User: The target is Thioredoxin-1 from Inbricusvirus inbricus: MTREEFDNAVAVGPKLMVRFTASWCGPCKVYGPVFDEVLDKHPEVNTLVIDADSNKELCASLGVRGLPTTMRFENGALYSTKVGSLTAGQLETILAG

The starting antibody Fv, with heavy (H:) and light (L:) chains each numbered sequentially, is: VH: EVQLQESGAELVRPGTSVKMSCKAAGYTFIRYTLGWVKQRPGHGLEWIGDIQLLIGSVNYNEKFKGKATLTADTSSSTAYMQLSSLTSEDSALYYCARTKGHTPGIYGYWGQGTLVTVSA VL: DIVMTQSPASLSASVGETVTITCRASENIYTDLTWYQQKQGKSPQLLVYNADTLEEGVPSRFSGSGSGTQFSLKINSLQPEDFGSYYCQHYSKKPFTFGTGTKLEIK

The predicted pose of the binder on its target:
Amino acid sequence: MTREEFDNAVAVGPKLMVRFTASWCGPCKVYGPVFDEVLDKHPEVNTLVIDADSNKELCASLGVRGLPTTMRFENGALYSTKVGSLTAGQLETILAG
Amino acid sequence: EVQLQESGAELVRPGTSVKMSCKAAGYTFIRYTLGWVKQRPGHGLEWIGDIQLLIGSVNYNEKFKGKATLTADTSSSTAYMQLSSLTSEDSALYYCARTKGHTPGIYGYWGQGTLVTVSA
Amino acid sequence: DIVMTQSPASLSASVGETVTITCRASENIYTDLTWYQQKQGKSPQLLVYNADTLEEGVPSRFSGSGSGTQFSLKINSLQPEDFGSYYCQHYSKKPFTFGTGTKLEIK
């Protein structure tokens, strides 16, 4: 995925949640199902999951340094970035903010 | 409830093309990745490729580049696969499948399959 | 491409027995492995993902294990409805590939 493709995804709707992950990331394996379960309750929010190993240039351009990383975009702009596994409550707080 | 309904069986001649569909229901179409899988008796299951609907990104198994073309119409929540230059090797059952969550390759929901028979 | 090798290719067992199907990857896939069950005439069904996590609704007599290149699916107390084909599949990198399959026949 190029940066231009990513920027187009950000533009598709007013809300986007992005999760960065990798096959070697143990915490990512536990976090993924939590992220999916919460986001299933918010169908108005677009979602994107990005594999860091296959998207090294994109991750560098976005400043992704640790995994898992969650980013919220609102109206085309980065609203927040959280590094590490998040609980369902933390995700709901990000979605509400 | 997630549903993937594939188009009906196709009986086609060698050298022609066929386009099959996978109509999705019960979820927000652009939020998930759809994969396509070929099954022939004695050959098991082969991954053809997938399409990430939010950005329209398509990834093909190299074996199927030039053979398969994956597209989608987001307004009708329908994905398509076209097979070109058909041979007897293309006679198979073709599945569309949606990811369980957002991780590519974990296929939690499957269509019923489209049978393609290539016969002279 | 990562080659997925299953064994055995076919297996006959009696109801109540415990069976184990193995899957070997040609390179490290960490825990990025699914198991599918396909009953005759039906679509594949997800049983296990992340090597050892059971899909919702899958009976607890099924269990997956392994990491790296060596993986197993175990079925305790085999039931008549368990016959069919079983496939492993990795999703560590594209292209995703399936194992060669294991046909489980009930005696």
């Amino acid at each position: 995925m190029t940066r231009e493709e990513f920027d187009n995804a950000v533009a598709v709707g007013p809300k986007l949640m992005v999760r960065f992950t990798a096959s070697w990331c143990g915490p990512c394996k536990v976090y993924g199902p939590v992220f999916d379960e919460v986001l299933d309750k918010h169908p108005e929010v677009n979602t994107l999951v990005i594999d860091a190993d296959s998207n090294k240039e994109l991750c560098a351009s976005l400043g992704v340094r640790g995994l898992p990383t969650t980013m919220r975009f609102e109206n085309g702009a980065l609203y927040s970035t959280k590094v590490g596994s998040l609980t369902a409550g933390q995700l709901e707080t990000i979605l509400a903010g | 409830e997630v549903q993937l309904q594939e188009s009906g069986a196709e009986l086609v001649r060698p050298g022609t093309s066929v386009k099959m569909s996978c109509k999705a229901a019960g979820y927000t179409f652009i939020r998930y990745t759809l994969g396509w899988v070929k099954q022939r008796p004695g050959h098991g299951l082969e991954w053809i490729g997938d399409i990430q609907l939010l950005i329209g990104s398509v990834n093909y198994n190299e074996k199927f580049k030039g053979k398969a073309t994956l597209t989608a119409d987001t307004s009708s929540s329908t994905a398509y696969m076209q097979l070109s230059s058909l041979t007897s090797e293309d006679s198979a059952l073709y599945y569309c499948a949606r990811t369980k969550g957002h991780t590519p390759g974990i296929y939690g929901y499957w269509g019923q399959g489209t049978l393609v028979t290539v016969s002279a | 491409d990562i080659v997925m090798t299953q064994s055995p290719a076919s297996l006959s067992a009696s109801v109540g027995e415990t069976v184990t199907i193995t899957c070997r990857a040609s390179e490290n896939i960490y825990t990025d492995l699914t198991w599918y069950q396909q009953k005759q005439g039906k679509s594949p069904q997800l049983l296990v993902y992340n090597a050892d996590t059971l899909e919702e609704g899958v009976p607890s007599r099924f269990s997956g294990s392994g990491s790296g290149t060596q993986f197993s699916l175990k079925i305790n107390s085999l039931q008549p409805e368990d016959f069919g084909s079983y496939y492993c599949q990795h999703y560590s990198k594209k292209p995703f590939t399936f194992g060669t399959g294991t046909k489980l026949e009930i005696k």

Expert: All structures and binding outcomes here are predicted by a model, and none is measured in an assay.

User: Is the variant with R to H at position H:31 and L to V at H:54 worse at binding than the starting design?

Expert: Yes, it is predicted to be worse. In CDR-H1, H:R31 hydrogen-bonds to the backbone of target L39 and V45; histidine keeps V45 and leans on P43 but loses L39. In CDR-H2, H:L54 nestles among target A9, V12, N46 and L48, whereas valine only grazes A9 and T47. Both replacements may be too short.

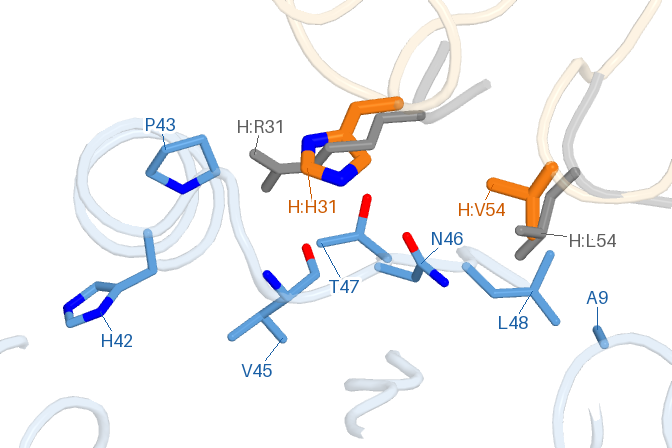
R to H at H:31 and L to V at H:54 near target A9, P43, V45 and L48, with old side chains gray, new ones orange and target residues blue. Throughout, dashed lines are the polar contacts of just the one model drawn; only those that persist from model to model count as bonds in the text.

User: In what direction, if any, do L to E at H:54 and S to M at L:92 move binding?

Expert: Sharply downward, in the prediction, and no reliable complex emerges. Glutamate would put a charge into the largely nonpolar patch that leucine covers, a plausible cost. L:S92, in CDR-L3, only brushes target S23, but its mutation may contribute too.

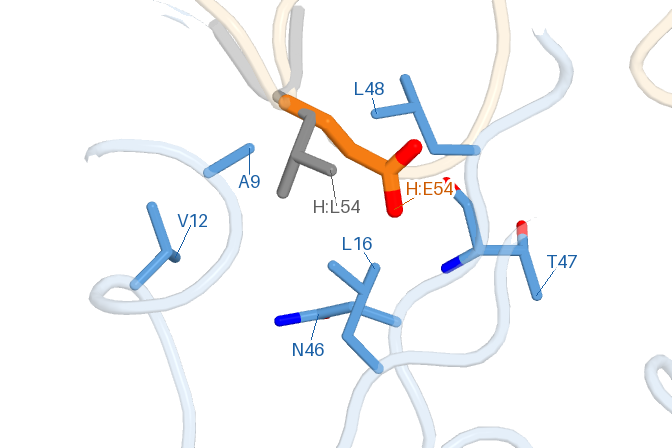
L to E at H:54, laid onto the earlier design's pose, near target A9, V12 and L48.

User: Is L to R at H:54 with S to Y at L:92 worth synthesizing for tighter binding?

Expert: No, predicted binding is far worse, with no dependable placement on the target. A positive charge may suit the A9, V12 and L48 patch as poorly as a negative one, though the bulky tyrosine at L:92 could also interfere.

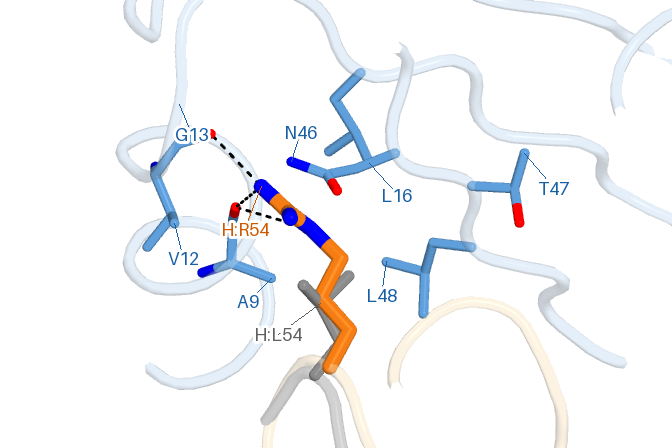
L to R at H:54 near target A9, V12 and L48.

User: After R to M at H:31 and T to I at L:31, does binding go down?

Expert: Yes, predicted binding falls steeply, and the docking is uncertain. Methionine is long, but its side chain cannot donate arginine's hydrogen bonds to the target backbone. L:T31, in CDR-L1, has only a glancing contact with target K29, so I suspect the heavy-chain mutation more.

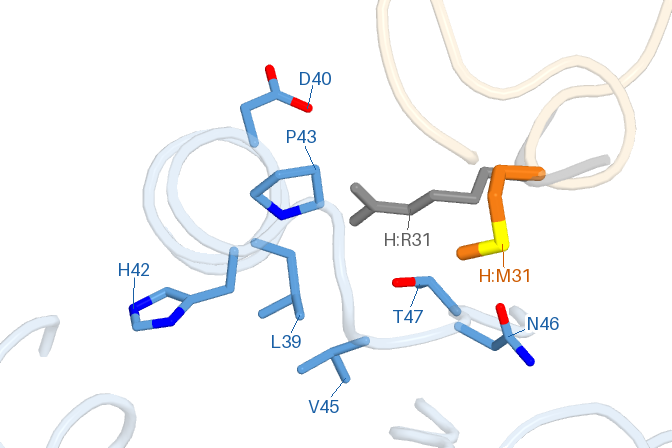
R to M at H:31 near target L39, P43 and V45.

User: Does R to L at H:31 with S to D at L:92 bind worse than the baseline?

Expert: Yes, far worse by prediction, without a trustworthy pose. Leucine likewise offers no side-chain donor to target L39 and V45. The new charge at L:92, near target S23, cannot be judged separately.

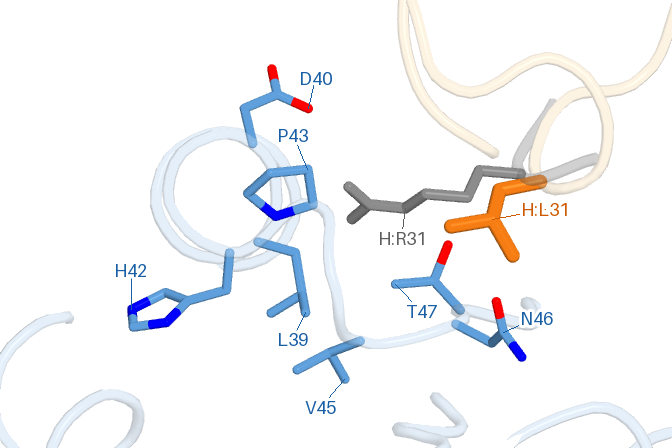
R to L at H:31, laid onto the earlier design's pose, near target L39 and V45.

User: Which way does Y to V at H:32 move binding?

Expert: Far downward in the model, which no longer settles on a complex. H:Y32, in CDR-H1, hydrogen-bonds to D40 on a target helix, and valine has neither the hydroxyl nor the reach. This lone mutation shows that the tyrosine matters, perhaps for its ring as well as its bond.

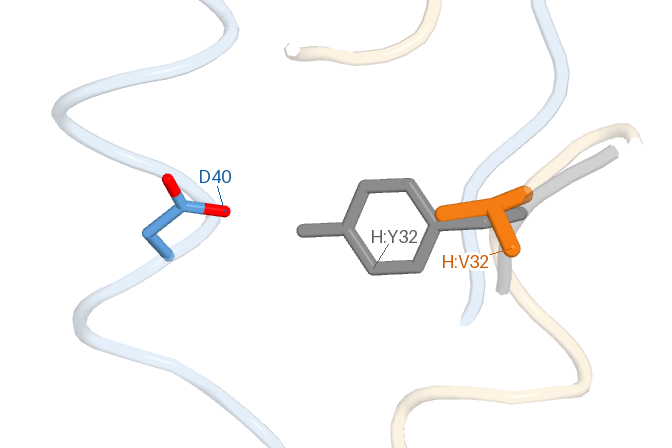
Y to V at H:32 near target D40.

User: Is R to I at H:31 with I to L at H:55 worth making?

Expert: No, it is expected to bind far worse, and its pose is unreliable. H:I55, in CDR-H2, rests against target M1 and A9, and leucine is a conservative substitute. The likelier cause is another nonpolar residue at H:31.

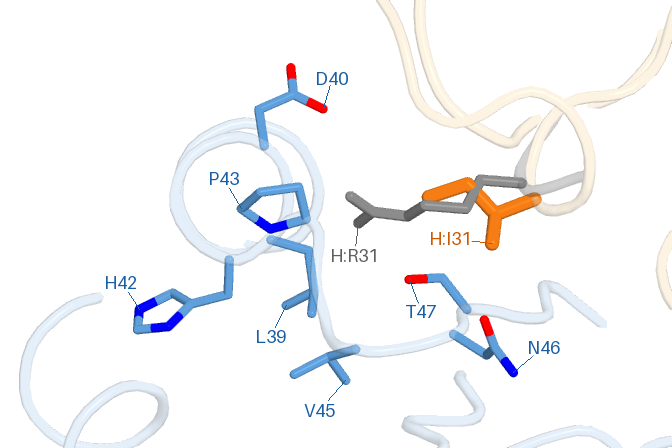
R to I at H:31 near target L39, P43 and V45.

User: After S to V at L:92, does binding drop?

Expert: No, predicted binding rises instead, and this becomes the baseline. Valine only skims target S23, as serine does. Elsewhere, H:R31 gains a hydrogen bond to target T47 while H:H102, in CDR-H3, loses its own. These contacts do not clearly explain the gain.

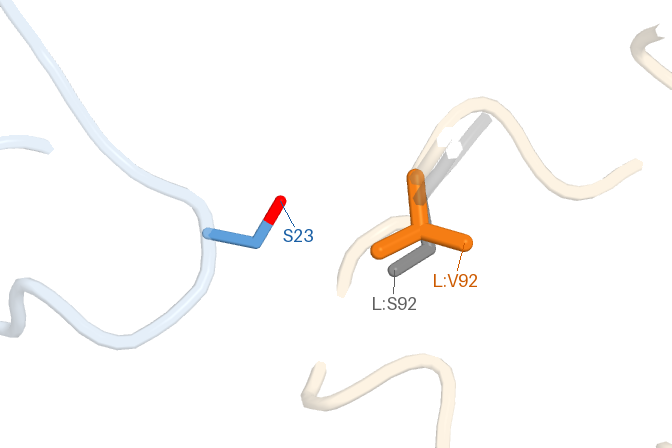
S to V at L:92 near target S23.

User: Is R to K at H:31 with T to E at H:103 worse than the baseline?

Expert: No, it is predicted to be better, and both mutations carry forward. Lysine keeps the backbone bonds to target L39 and V45 and the P43 contact, exchanging the T47 bond for one to the backbone of H42. Its charged tip seems well suited to the carbonyls where this helix runs into a loop.

In CDR-H3, H:T103 grazes target R19, and glutamate extends that light touch to T21 and V49, while H:H102 lets go of V49. Either mutation could supply the gain.

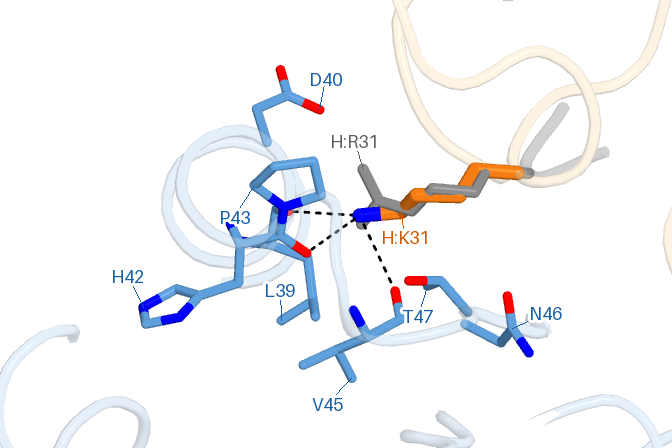
R to K at H:31 near target L39, H42, P43 and V45.

User: Where do K to R at H:31 and L to Y at H:54 take binding?

Expert: Downward, according to the model. Arginine regains the bond to target T47 but gives up H42. Tyrosine bonds to the backbone of target A9 and reaches L16, yet loses L48. The ring may fit less well than leucine, though the reversion could also account for the drop.

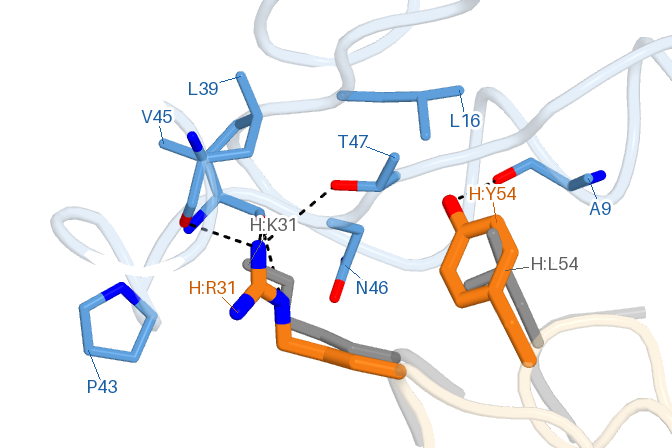
L to Y at H:54 and K to R at H:31 near target A9, L16, L39 and V45.

User: Is T to N at H:33 with Y to F at L:49 worth synthesizing?

Expert: Yes, likely so: predicted binding improves, making this the baseline. H:33, in CDR-H1, has no lasting target contact with either residue, and framework position L:49 just brushes target P33 with either ring. However, H:K31 now also lies against target V45, and H:H102 against L39. The benefit may be indirect, and neither mutation can be credited alone.

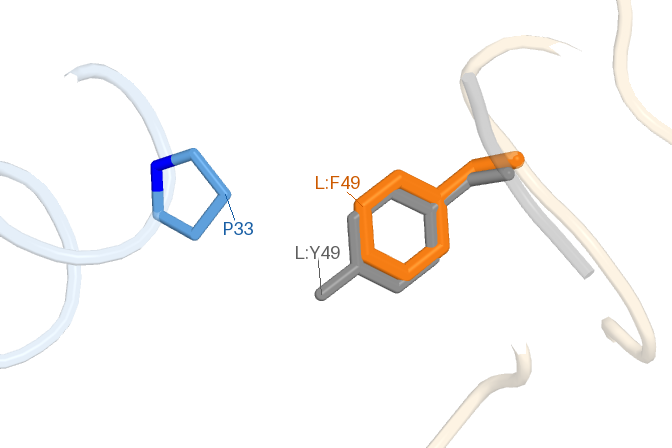
Y to F at L:49 near target P33.

User: After L to Y at H:54 and E to Q at H:103, does binding weaken?

Expert: Yes, it is predicted to weaken. Tyrosine again trades target L48 for L16 and a backbone bond to A9. H:E103 sits against target V49 in the baseline, while glutamine only grazes it and R19, T21 and D36. L:N50 gains a bond to the backbone of target K29, but the new V45 and L39 packing disappears. Tyrosine's second setback casts suspicion on it, without isolating it.

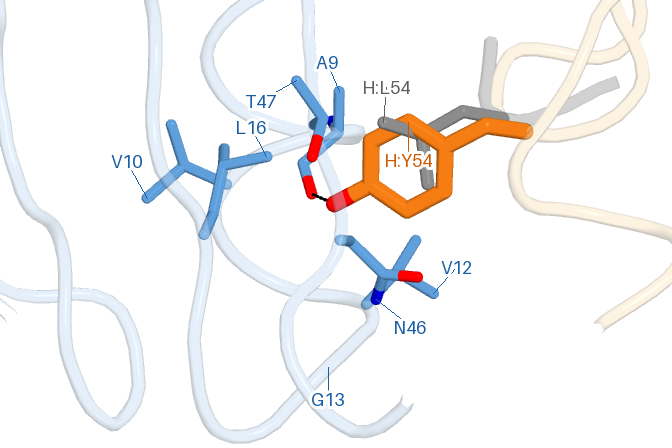
L to Y at H:54 near target A9, V12 and L16.

User: Is L to S at H:54 with D to G at L:32 a poorer binder?

Expert: Yes, much poorer in the prediction, and the pose shifts. H:S54 touches and hydrogen-bonds to target N46 but leaves A9, V12 and L48. In CDR-L1, L:D32 has a hydrogen bond to target S23 and a salt bridge to K29, and glycine makes neither. Losing a nonpolar and a polar anchor together probably lets the antibody slide.

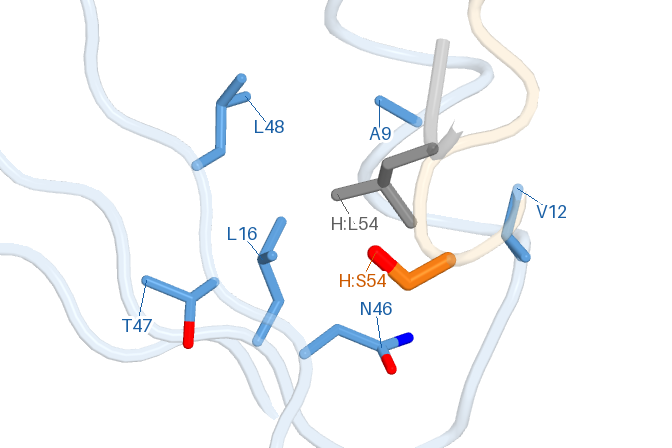
L to S at H:54 near target A9, V12, N46 and L48.

User: In what direction does I to R at H:55 move binding?

Expert: Downward, by prediction. Arginine keeps isoleucine's contact with target M1, reaches L48 and bonds to the backbone of V49, while H:E103 gains a salt bridge to target R19. But H:H102 loses target L39, and L:D32 no longer fits snugly against S23. The longer, charged side chain may disturb the fit elsewhere.

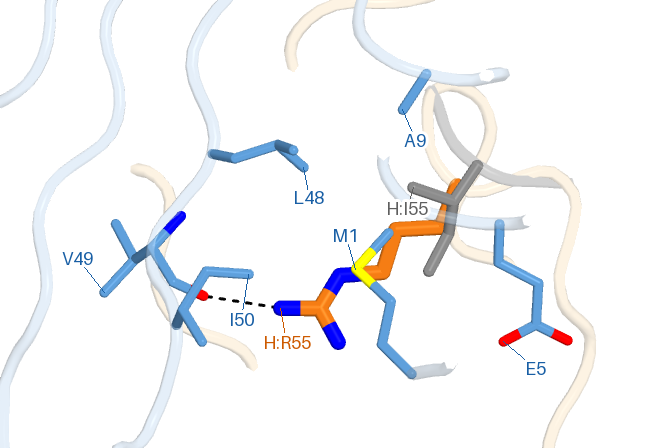
I to R at H:55 near target M1, L48 and V49.

User: For tighter binding, is T to V at H:28 with N to E at L:50 worth making?

Expert: No, it is expected to bind worse. In CDR-H1, valine firms up threonine's faint contact with target P43. In CDR-L2, glutamate turns a passing touch on target K29 into a salt bridge. Yet H:K31, H:H102 and L:D32 lose their packing against target V45, L39 and S23, respectively, which may outweigh those gains.

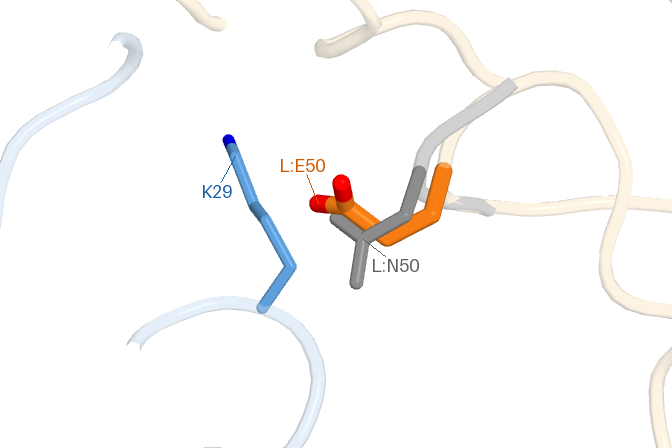
N to E at L:50 near target K29.

User: After E to V at H:103 and Y to R at L:30, does binding fall?

Expert: Yes, it falls a long way in the model. H:V103 keeps the contact with target V49. In CDR-L1, L:Y30 lies against target S23 and W24, whereas arginine forms salt bridges with target D51 and D53. L:D32 also loses its hold on S23. The new charge pairs apparently cannot replace the ring's fit on this loop, though losing the charge at H:103 may matter too.

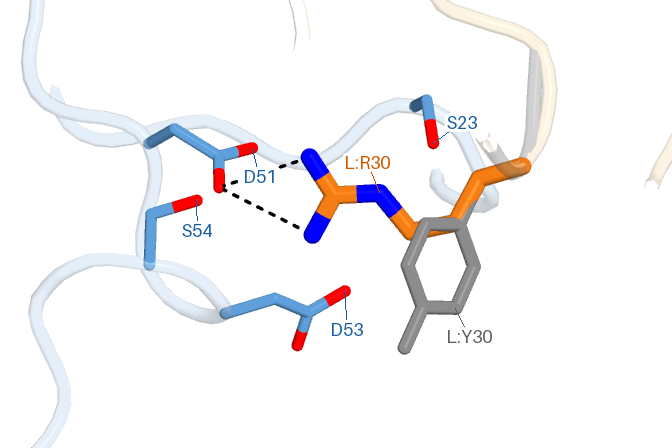
Y to R at L:30, with the old binder laid onto the new pose, near target S23, D51 and D53.

User: Is G to D at H:101 with Y to L at L:30 worse than the baseline?

Expert: Yes, predicted binding is far worse, with no credible pose. H:G101, in CDR-H3, is just within reach of target D36, so aspartate could bring repulsion or strain the loop. Leucine removes the aromatic ring beside target W24. Either could be responsible.

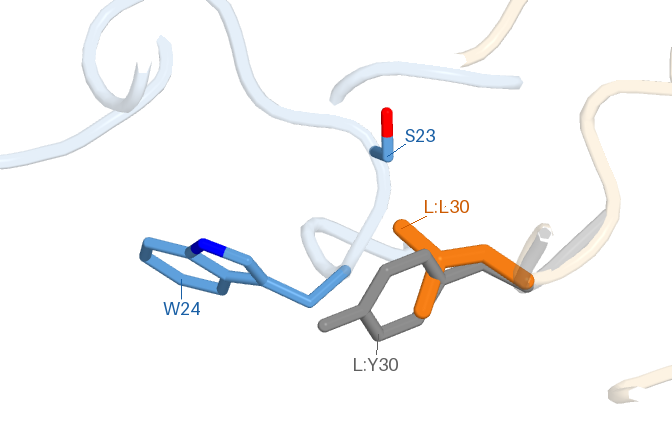
Y to L at L:30, laid onto the earlier design's pose, near target S23 and W24.

User: Which design is best overall?

Expert: The one combining R to K at H:31, T to N at H:33, T to E at H:103, Y to F at L:49 and S to V at L:92. It has a confidently modelled interface and far better predicted binding than the start.

Its sequence is: VH: EVQLQESGAELVRPGTSVKMSCKAAGYTFIKYNLGWVKQRPGHGLEWIGDIQLLIGSVNYNEKFKGKATLTADTSSSTAYMQLSSLTSEDSALYYCARTKGHEPGIYGYWGQGTLVTVSA VL: DIVMTQSPASLSASVGETVTITCRASENIYTDLTWYQQKQGKSPQLLVFNADTLEEGVPSRFSGSGSGTQFSLKINSLQPEDFGSYYCQHYVKKPFTFGTGTKLEIK

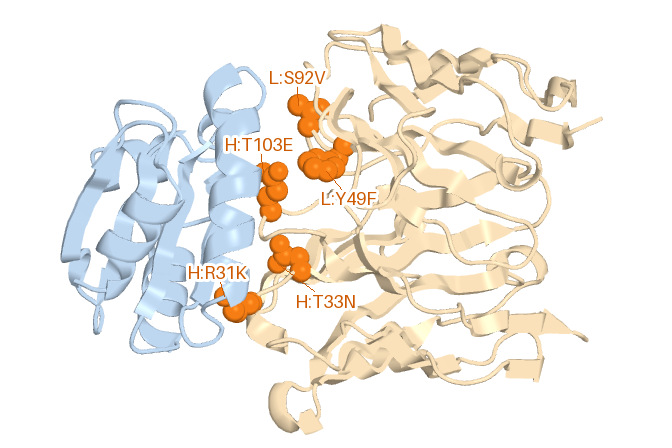
The final complex, with the target pale blue, the binder pale orange and side chains that differ from the start as orange spheres.

User: What does this target want from a binder?

Expert: The predictions favor a long, positive donor at H:31, lysine in the best design, for the backbone of target L39, H42 and V45. They favor tyrosine at H:32 for D40, leucine at H:54 for the patch around A9, V12 and L48, and isoleucine at H:55 beside M1. In CDR-H3, H:H102 lies against target D36, L39 and T47 and bonds to D40, while H:E103 meets V49. The light chain appears to need an aromatic ring at L:30 for target S23 and W24, and aspartate at L:32 for S23 and K29.

The predictions argue against nonpolar residues at H:31 and smaller, charged or bulkier ones at H:54, although all these come paired with other mutations. Valine at H:32 and arginine at H:55 are each unfavorable alone. They also caution against adding salt bridges or hydrogen bonds at the expense of existing packing.